The target was a GST C-terminal domain-containing protein from Zhongshania marina, and the sequence used may represent just one domain of it. Its site was mostly helical, with hydrophobic patches, several acidic side chains and a loop near the C-terminus.

Target sequence: MHYLSLQIINWAGFVERLLFFEQYSHEPYIATLRFWISILKDKQANLSQIEQRMPLGYAALNVMESHLKDRDFFAGNAYSVADIALYAYTHVAEEGEYDLSTYKHIKRWFSRIESQAAYMPIVKI

Starting minibinder, 64 residues: MREKALERHLALFLWRLEIIKKFVENNGDLSPEEKKRLYEIIEKMRQRSIELFEMLRPSVEKRQ

The binder laid two helices across this site. Helix 1 ran from target F35 and L40 past A88 to V81 and I84, while helix 2 returned by way of target E16, Q23 and T32. All complexes described here were modelled, so the structures and the binding outcomes drawn from them are predictions, not measurements. Each variant carried substitutions in the binder and was compared with the reference, the best design up to that point.

The first variant was L12N+F23S. In helix 1, L12 had rested on target A88, Y89 and I122, and F23 on target Y79, S80, V81 and I84. Predicted affinity was lower. N12 only grazed target K124, and S23 scarcely reached target V81 and I84, suggesting that small polar side chains could not cover these largely hydrophobic patches.

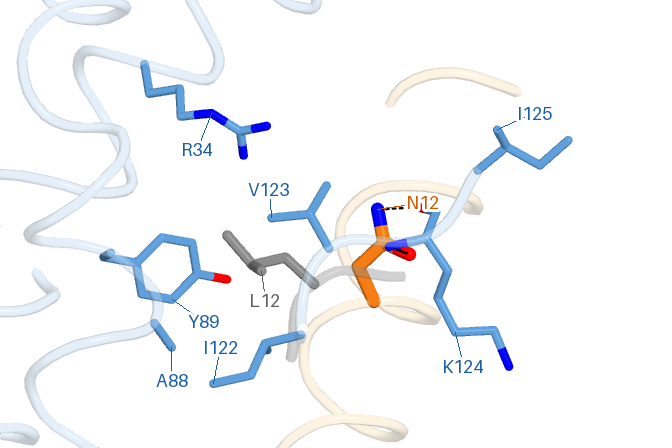
L12N near target A88, Y89, I122 and K124, with the old side chain in gray, the new one in orange and target residues in blue. Here and below, any dashes link polar atoms that lie close in one sampled model; the discussion ignores those that don't recur across predictions.

In A11T+L30V, the substitutions fell on a helix 1 alanine touching target I125 and a loop leucine touching target W11. The pair was predicted to impair binding. Neither new residue held a steady contact. Valine may have been too short to reach the tryptophan, and threonine generally suits a helix less well than alanine.

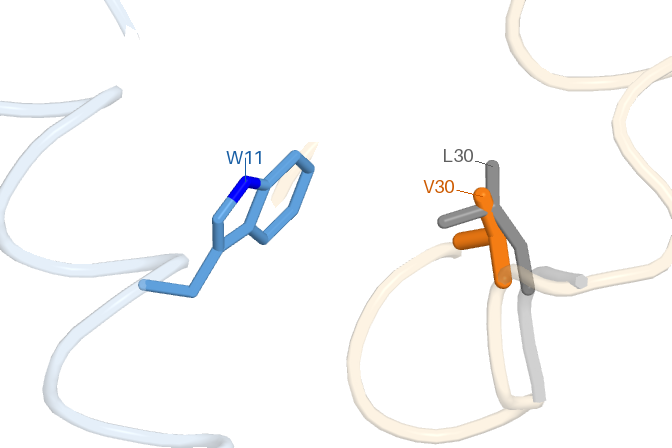
L30V beside target W11.

W15M+S49R altered both helices. W15 had spread over target Y87, A88, M120, P121, I122 and I125 and hydrogen-bonded to the M120 backbone, whereas S49 in helix 2 had only brushed target Q23. The combination was predicted to be severely damaging. No reliable bound arrangement emerged, so new contacts could not be assigned. Losing the broad indole ring, adding a bulky arginine, or both could have been responsible.

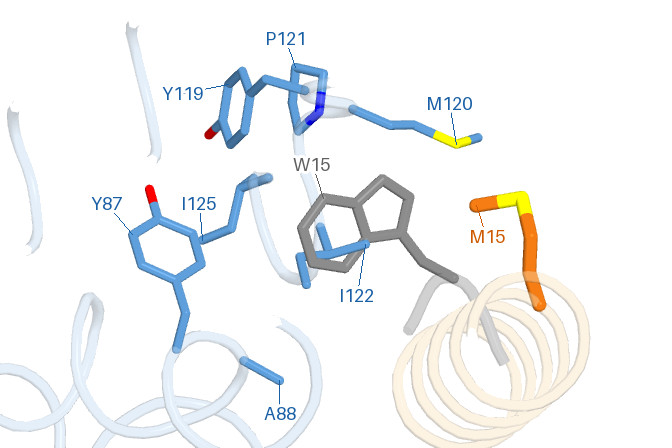
W15M among target Y87, A88, M120, P121, I122 and I125.

L6F+A11L enlarged two helix 1 residues, which had touched target F35 and I125, respectively. The modelled interface deteriorated. F6 still met target F35, but L11 found no steady partner. Binder A5 also lost target F35, and binder M55 lost target T32 and R53, so the extra bulk may have shifted how the helices sat.

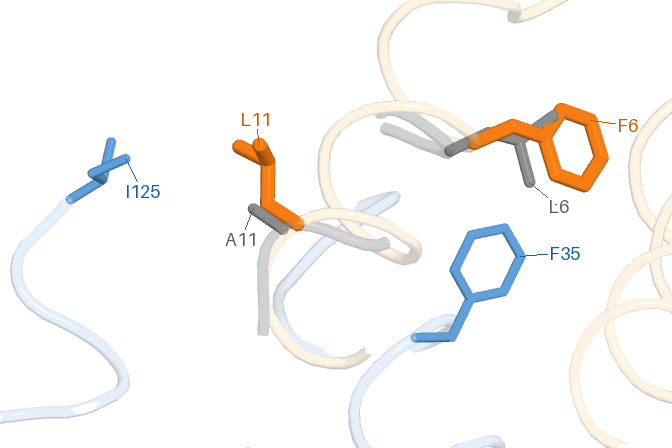
L6F+A11L with target F35 and I125.

I20L+F23Y made conservative changes toward the end of helix 1, where I20 lay against target V81, I84 and A85, and F23 against target Y79, S80, V81 and I84. This variant was predicted to improve binding and became the reference. L20 kept target V81 and I84, and Y23 kept the partners of the phenylalanine. Farther away, binder A5 gained target I39, while binder A5 and L6 lost target F35. These contacts did not clearly explain the gain, and neither substitution could be credited alone.

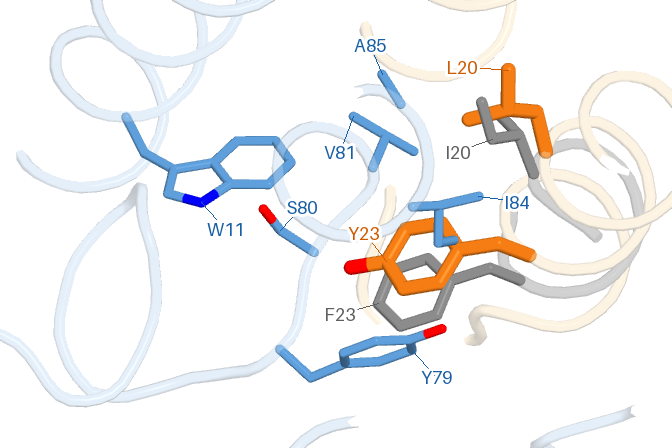
I20L+F23Y against target Y79, S80, V81, I84 and A85.

R48M replaced a helix 2 arginine that leaned on target Y24 in the new reference. It was predicted to destabilize the complex greatly, and the binder could no longer be placed with confidence. Because methionine preserves much of the nonpolar length of arginine, the charged, hydrogen-bonding tip was probably what mattered.

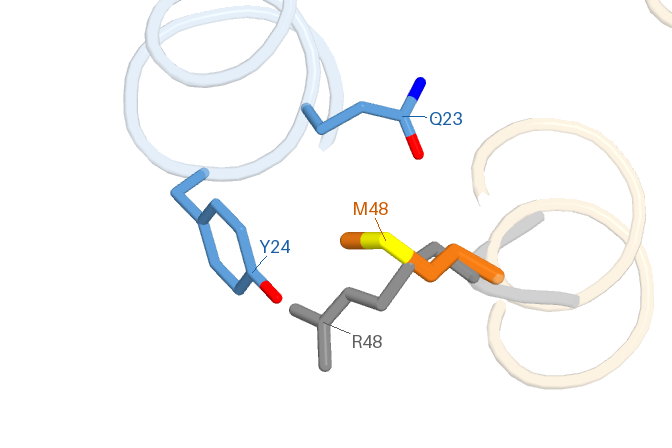
R48M near target Q23 and Y24, with the variant laid onto the earlier design's pose.

K22L+S49L introduced a leucine into each helix. K22 had made only glancing contact with target M120, while S49 now donated a hydrogen bond to target E27. Predicted affinity was far lower, and no dependable binding mode was found. Leucine cannot form that hydrogen bond and might have crowded the glutamate, although K22L could also have contributed.

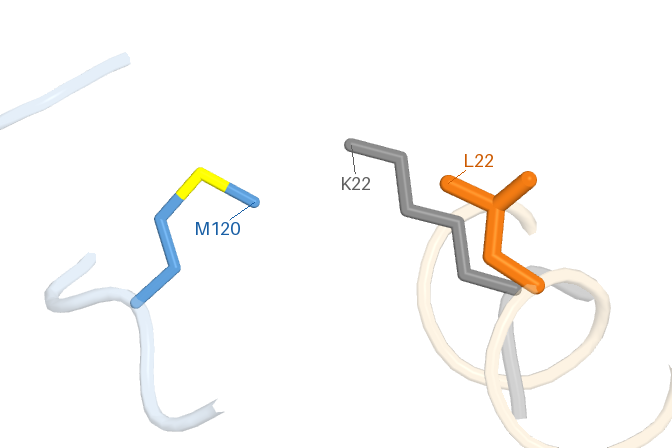
K22L beside target M120, with the variant superimposed on the earlier design's pose.

L52I moved the branch point of a helix 2 side chain that touched target E27, P28 and T32. The substitution was predicted to be advantageous and was carried forward. I52 kept target E27 and P28 but gave up T32. Elsewhere, binder A11 reached target I125, binder M45 reached target A85, and binder R48 hydrogen-bonded to the backbone of target Q23. The new shape apparently let other residues settle more favorably.

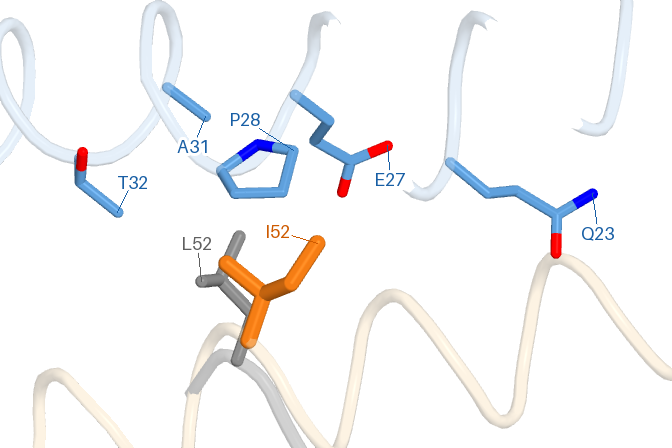
L52I with target Q23, E27, P28 and T32.

L12Y+E40S changed the leucine on target A88, Y89 and I122, along with a helix 2 glutamate that had no lasting contact. The modelled interface improved, making this variant the reference. Y12 retained the partners of the leucine, added target R34 and hydrogen-bonded to the backbone of target A88, while S40 remained unengaged. Binder R2 regained a salt bridge to target D42, and binder R8 moved away from the like charge of target K41, though some other contacts were lost. Fuller coverage by the aromatic ring was a plausible cause, but L12Y was not tested alone.

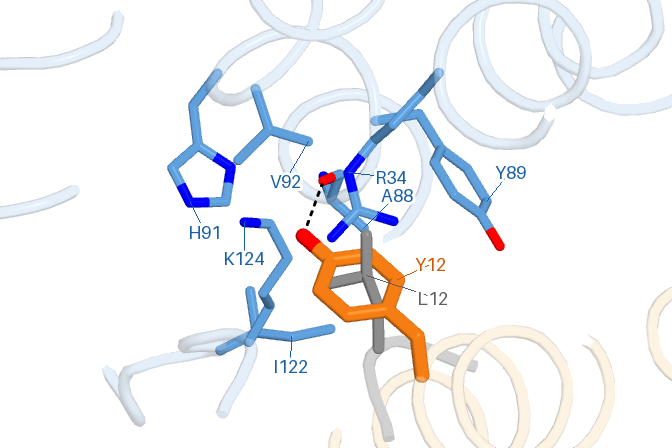
L12Y among target R34, A88, Y89 and I122.

I19R put a charged residue in helix 1 where isoleucine had contacted target I84 and M120. It was predicted to impair binding severely. R19 hydrogen-bonded to target Y79 but abandoned both hydrophobic partners, and binder W15 lost its hydrogen bond to the backbone of target P121. The new polar contact seemed a poor exchange for nonpolar packing.

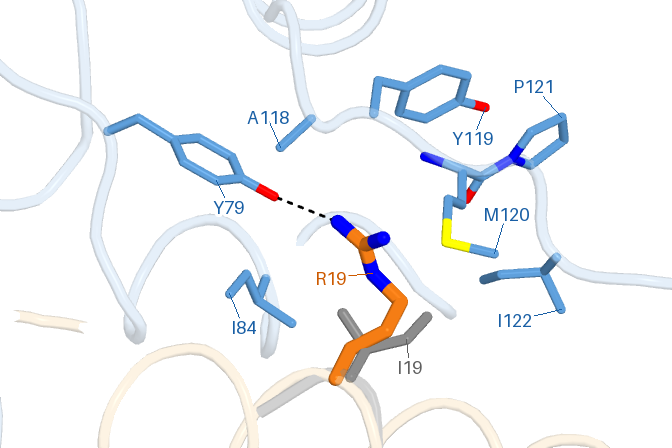
I19R near target Y79, I84, M120 and P121.

L30I+R37F replaced the loop leucine on target W11 and a helix 2 arginine that touched target A12 and formed a salt bridge with target E16. The pair was predicted to be tolerated, with no clear gain, so the reference stayed. I30 lost steady contact, while F37 lay against target A12 and E16. Packing by the ring may have offset the missing salt bridge.

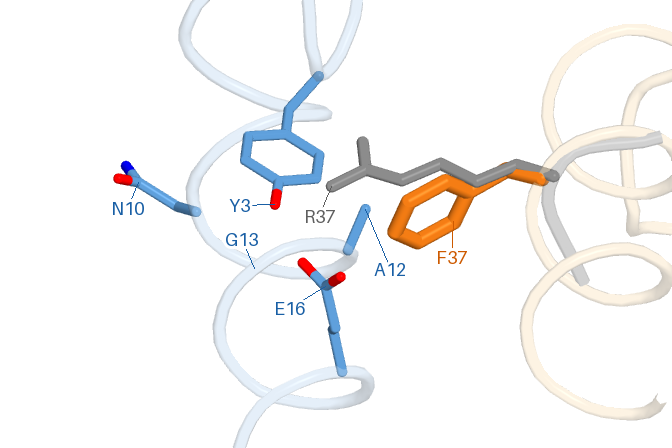
R37F with target A12, G13 and E16.

In I19A+S49K, the residue on target I84 and M120 was shortened, and the serine bonded to target E27 was lengthened. The modelled interface deteriorated sharply. A19 hardly reached target I84, and although K49 formed a salt bridge with target E27, binder I52 lost its contact with that glutamate. Either a gap at position 19 or crowding at position 49 could have accounted for the result.

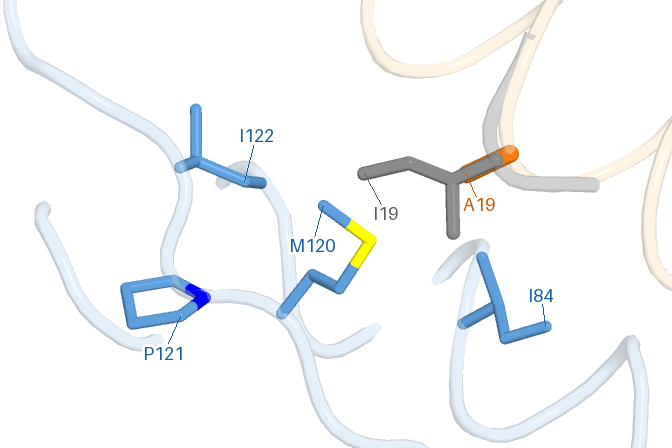
I19A near target I84, M120, P121 and I122.

R37F was then made alone, again removing the arginine that engaged target A12 and E16. Predicted affinity was essentially unchanged, and the substitution was not kept. Phenylalanine contacted both residues, which suggested that this salt bridge was replaceable. The similar result with and without L30I implied that the loop substitution had mattered little.

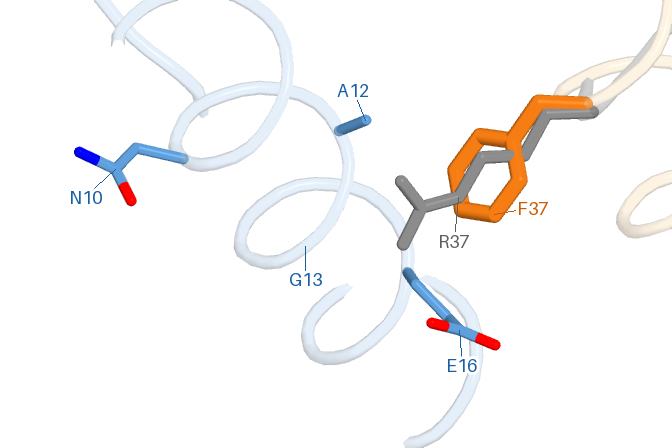
R37F beside target N10, A12, G13 and E16.

S49K+S59R exchanged two helix 2 serines, hydrogen-bonded to target E27 and W36, respectively, for long basic residues. Together they were predicted to be highly damaging. K49 again paired with target E27, but R59 had no stable partner. Helix 1 also lost contacts, including the salt bridge from binder R2 to target D42, hinting at a disturbance across the interface.

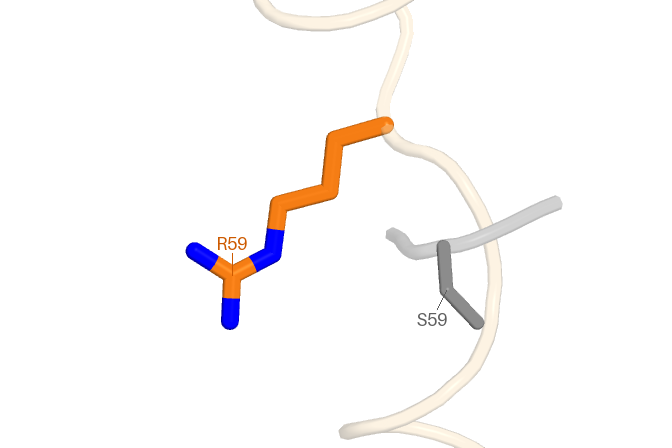
S59R, with the old binder laid onto the new pose and no target residue close enough to be drawn.

R16H+S59R combined the same change at the serine bonded to target W36 with one in the middle of helix 1. R16 had formed salt bridges with target E22 and E27, hydrogen-bonded to the target A85 backbone and lain along target A85, A88 and Y89. Predicted affinity was much lower. H16 bonded to the backbones of target I84 and A85 but made neither salt bridge, and R59 was again unengaged. Histidine, shorter and mostly neutral, probably could not satisfy the acidic pair, though its effect was not separated from that of S59R.

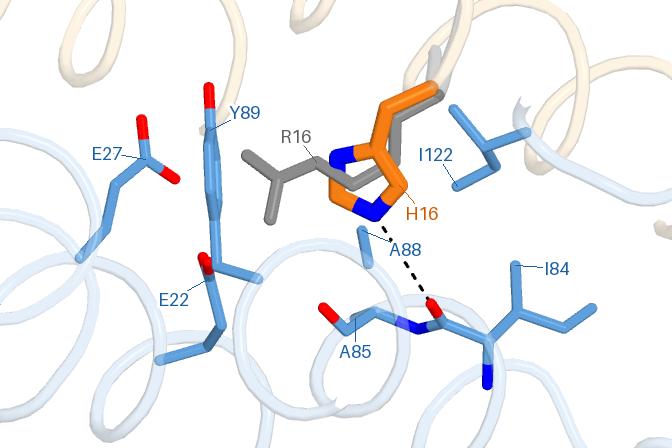
R16H among target E22, E27, I84, A85, A88 and Y89.

S49K by itself changed only the serine hydrogen-bonded to target E27. It was predicted to destabilize the complex strongly. The lysine formed its salt bridge, yet binder A5, Y12 and M45 lost contact with target F35, R34 and L19, respectively. Every variant with a larger residue here, whether arginine, leucine or lysine, had fared badly, which pointed to limited room. Since S49K alone sufficed for a large predicted loss, its earlier partners I19A and S59R could not be judged from those pairs.

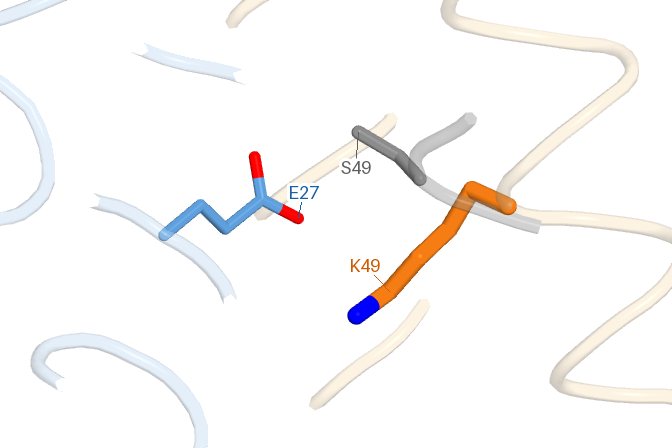
S49K beside target E27.

Y12F+Q64H removed the hydroxyl from the tyrosine that touched target R34, A88, Y89 and I122 and bonded to the A88 backbone. It also changed the binder's terminal residue, which had no steady contact. The variant was predicted to be tolerated but no better, and the reference was retained. F12 kept the packing without the hydrogen bond, and H64 stayed free. The ring therefore seemed more important than the hydroxyl.

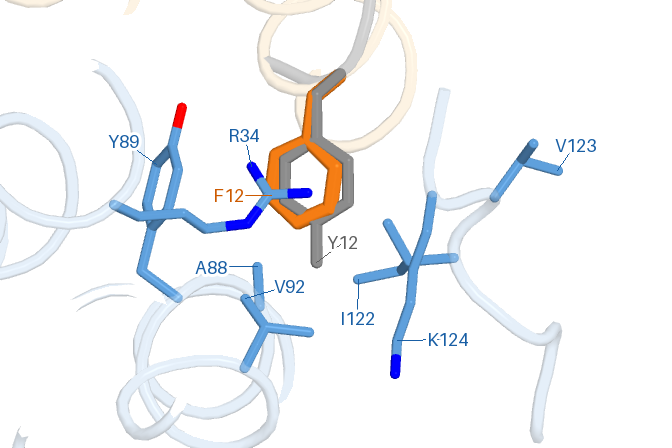
Y12F with target R34, A88, Y89 and I122.

A5Y+R37M replaced a helix 1 alanine nestled against target F35, I39 and L40, together with the arginine on target A12 and E16. The pair was predicted to impair binding greatly. Y5 had the same neighbors as the alanine, and M37 kept only target A12. The contacts did not explain so large a loss. Because R37F had shed the same salt bridge harmlessly, the bulk of Y5 was the likelier, though unproven, cause.

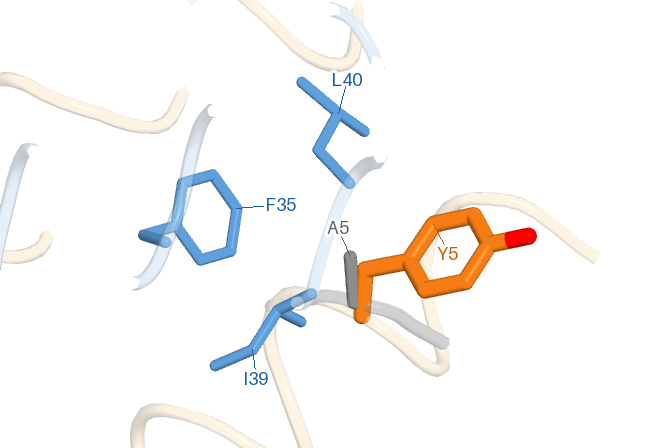
A5Y against target F35, I39 and L40.

I19L+L20D altered adjacent helix 1 residues, the first touching target I84 and M120 and the second target V81 and I84. Predicted affinity fell steeply. L19 retained only target I84, D20 retained only target V81, and binder Y23 lost a hydrogen bond to the backbone of target Y79. Placing a carboxylate on a hydrophobic patch was probably costly, and the altered shape at position 19 may have added to the penalty.

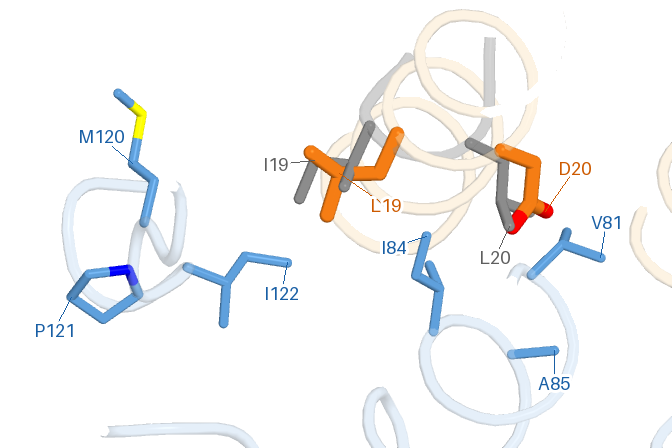
I19L+L20D near target V81, I84, A85 and M120.

The best design overall carried L12Y+I20L+F23Y+E40S+L52I. Its predicted affinity was far higher than that of the starting design, and its interface was modelled with confidence.

Final sequence: MREKALERHLAYFLWRLEILKKYVENNGDLSPEEKKRLYSIIEKMRQRSIEIFEMLRPSVEKRQ

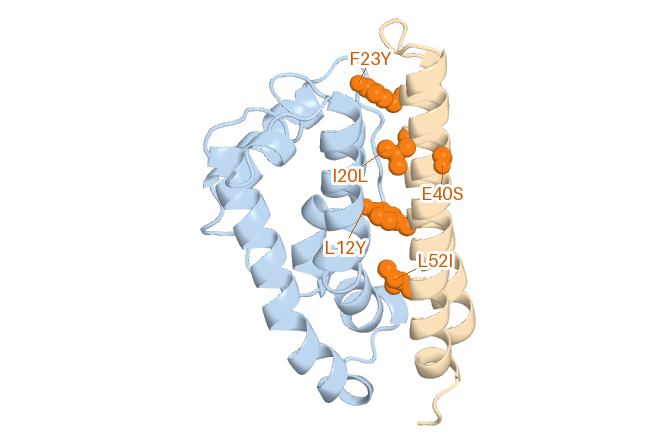
The whole final complex, with the target in pale blue, the binder in pale orange and the side chains that differ from the start as orange spheres.

Against this target, the predictions favored a largely hydrophobic face on binder helix 1. It comprised an aromatic ring at position 12 over target A88, Y89 and I122, tryptophan at 15 against the target loop from M120 to I122, and aliphatic residues at 19 and 20 with tyrosine at 23 around target V81 and I84. Within that face, binder R16 supplied the charge to meet target E22 and E27. On helix 2, the favored residues were arginine at 48 beside target Q23 and Y24, a small serine at 49 bonded to target E27, and isoleucine at 52 against target E27 and P28. Binder position 37 accepted either arginine or phenylalanine.

Single substitutions argued most directly against arginine at binder position 19, methionine at 48 and lysine at 49. Paired substitutions also cautioned against added bulk at 5, 6, 11 and 59, small polar residues at 12 and 23, an acid at 20, and replacing binder W15 or R16. Throughout, the predictions favored side chains that fitted the site, and a new hydrogen bond or salt bridge did not by itself make a better design.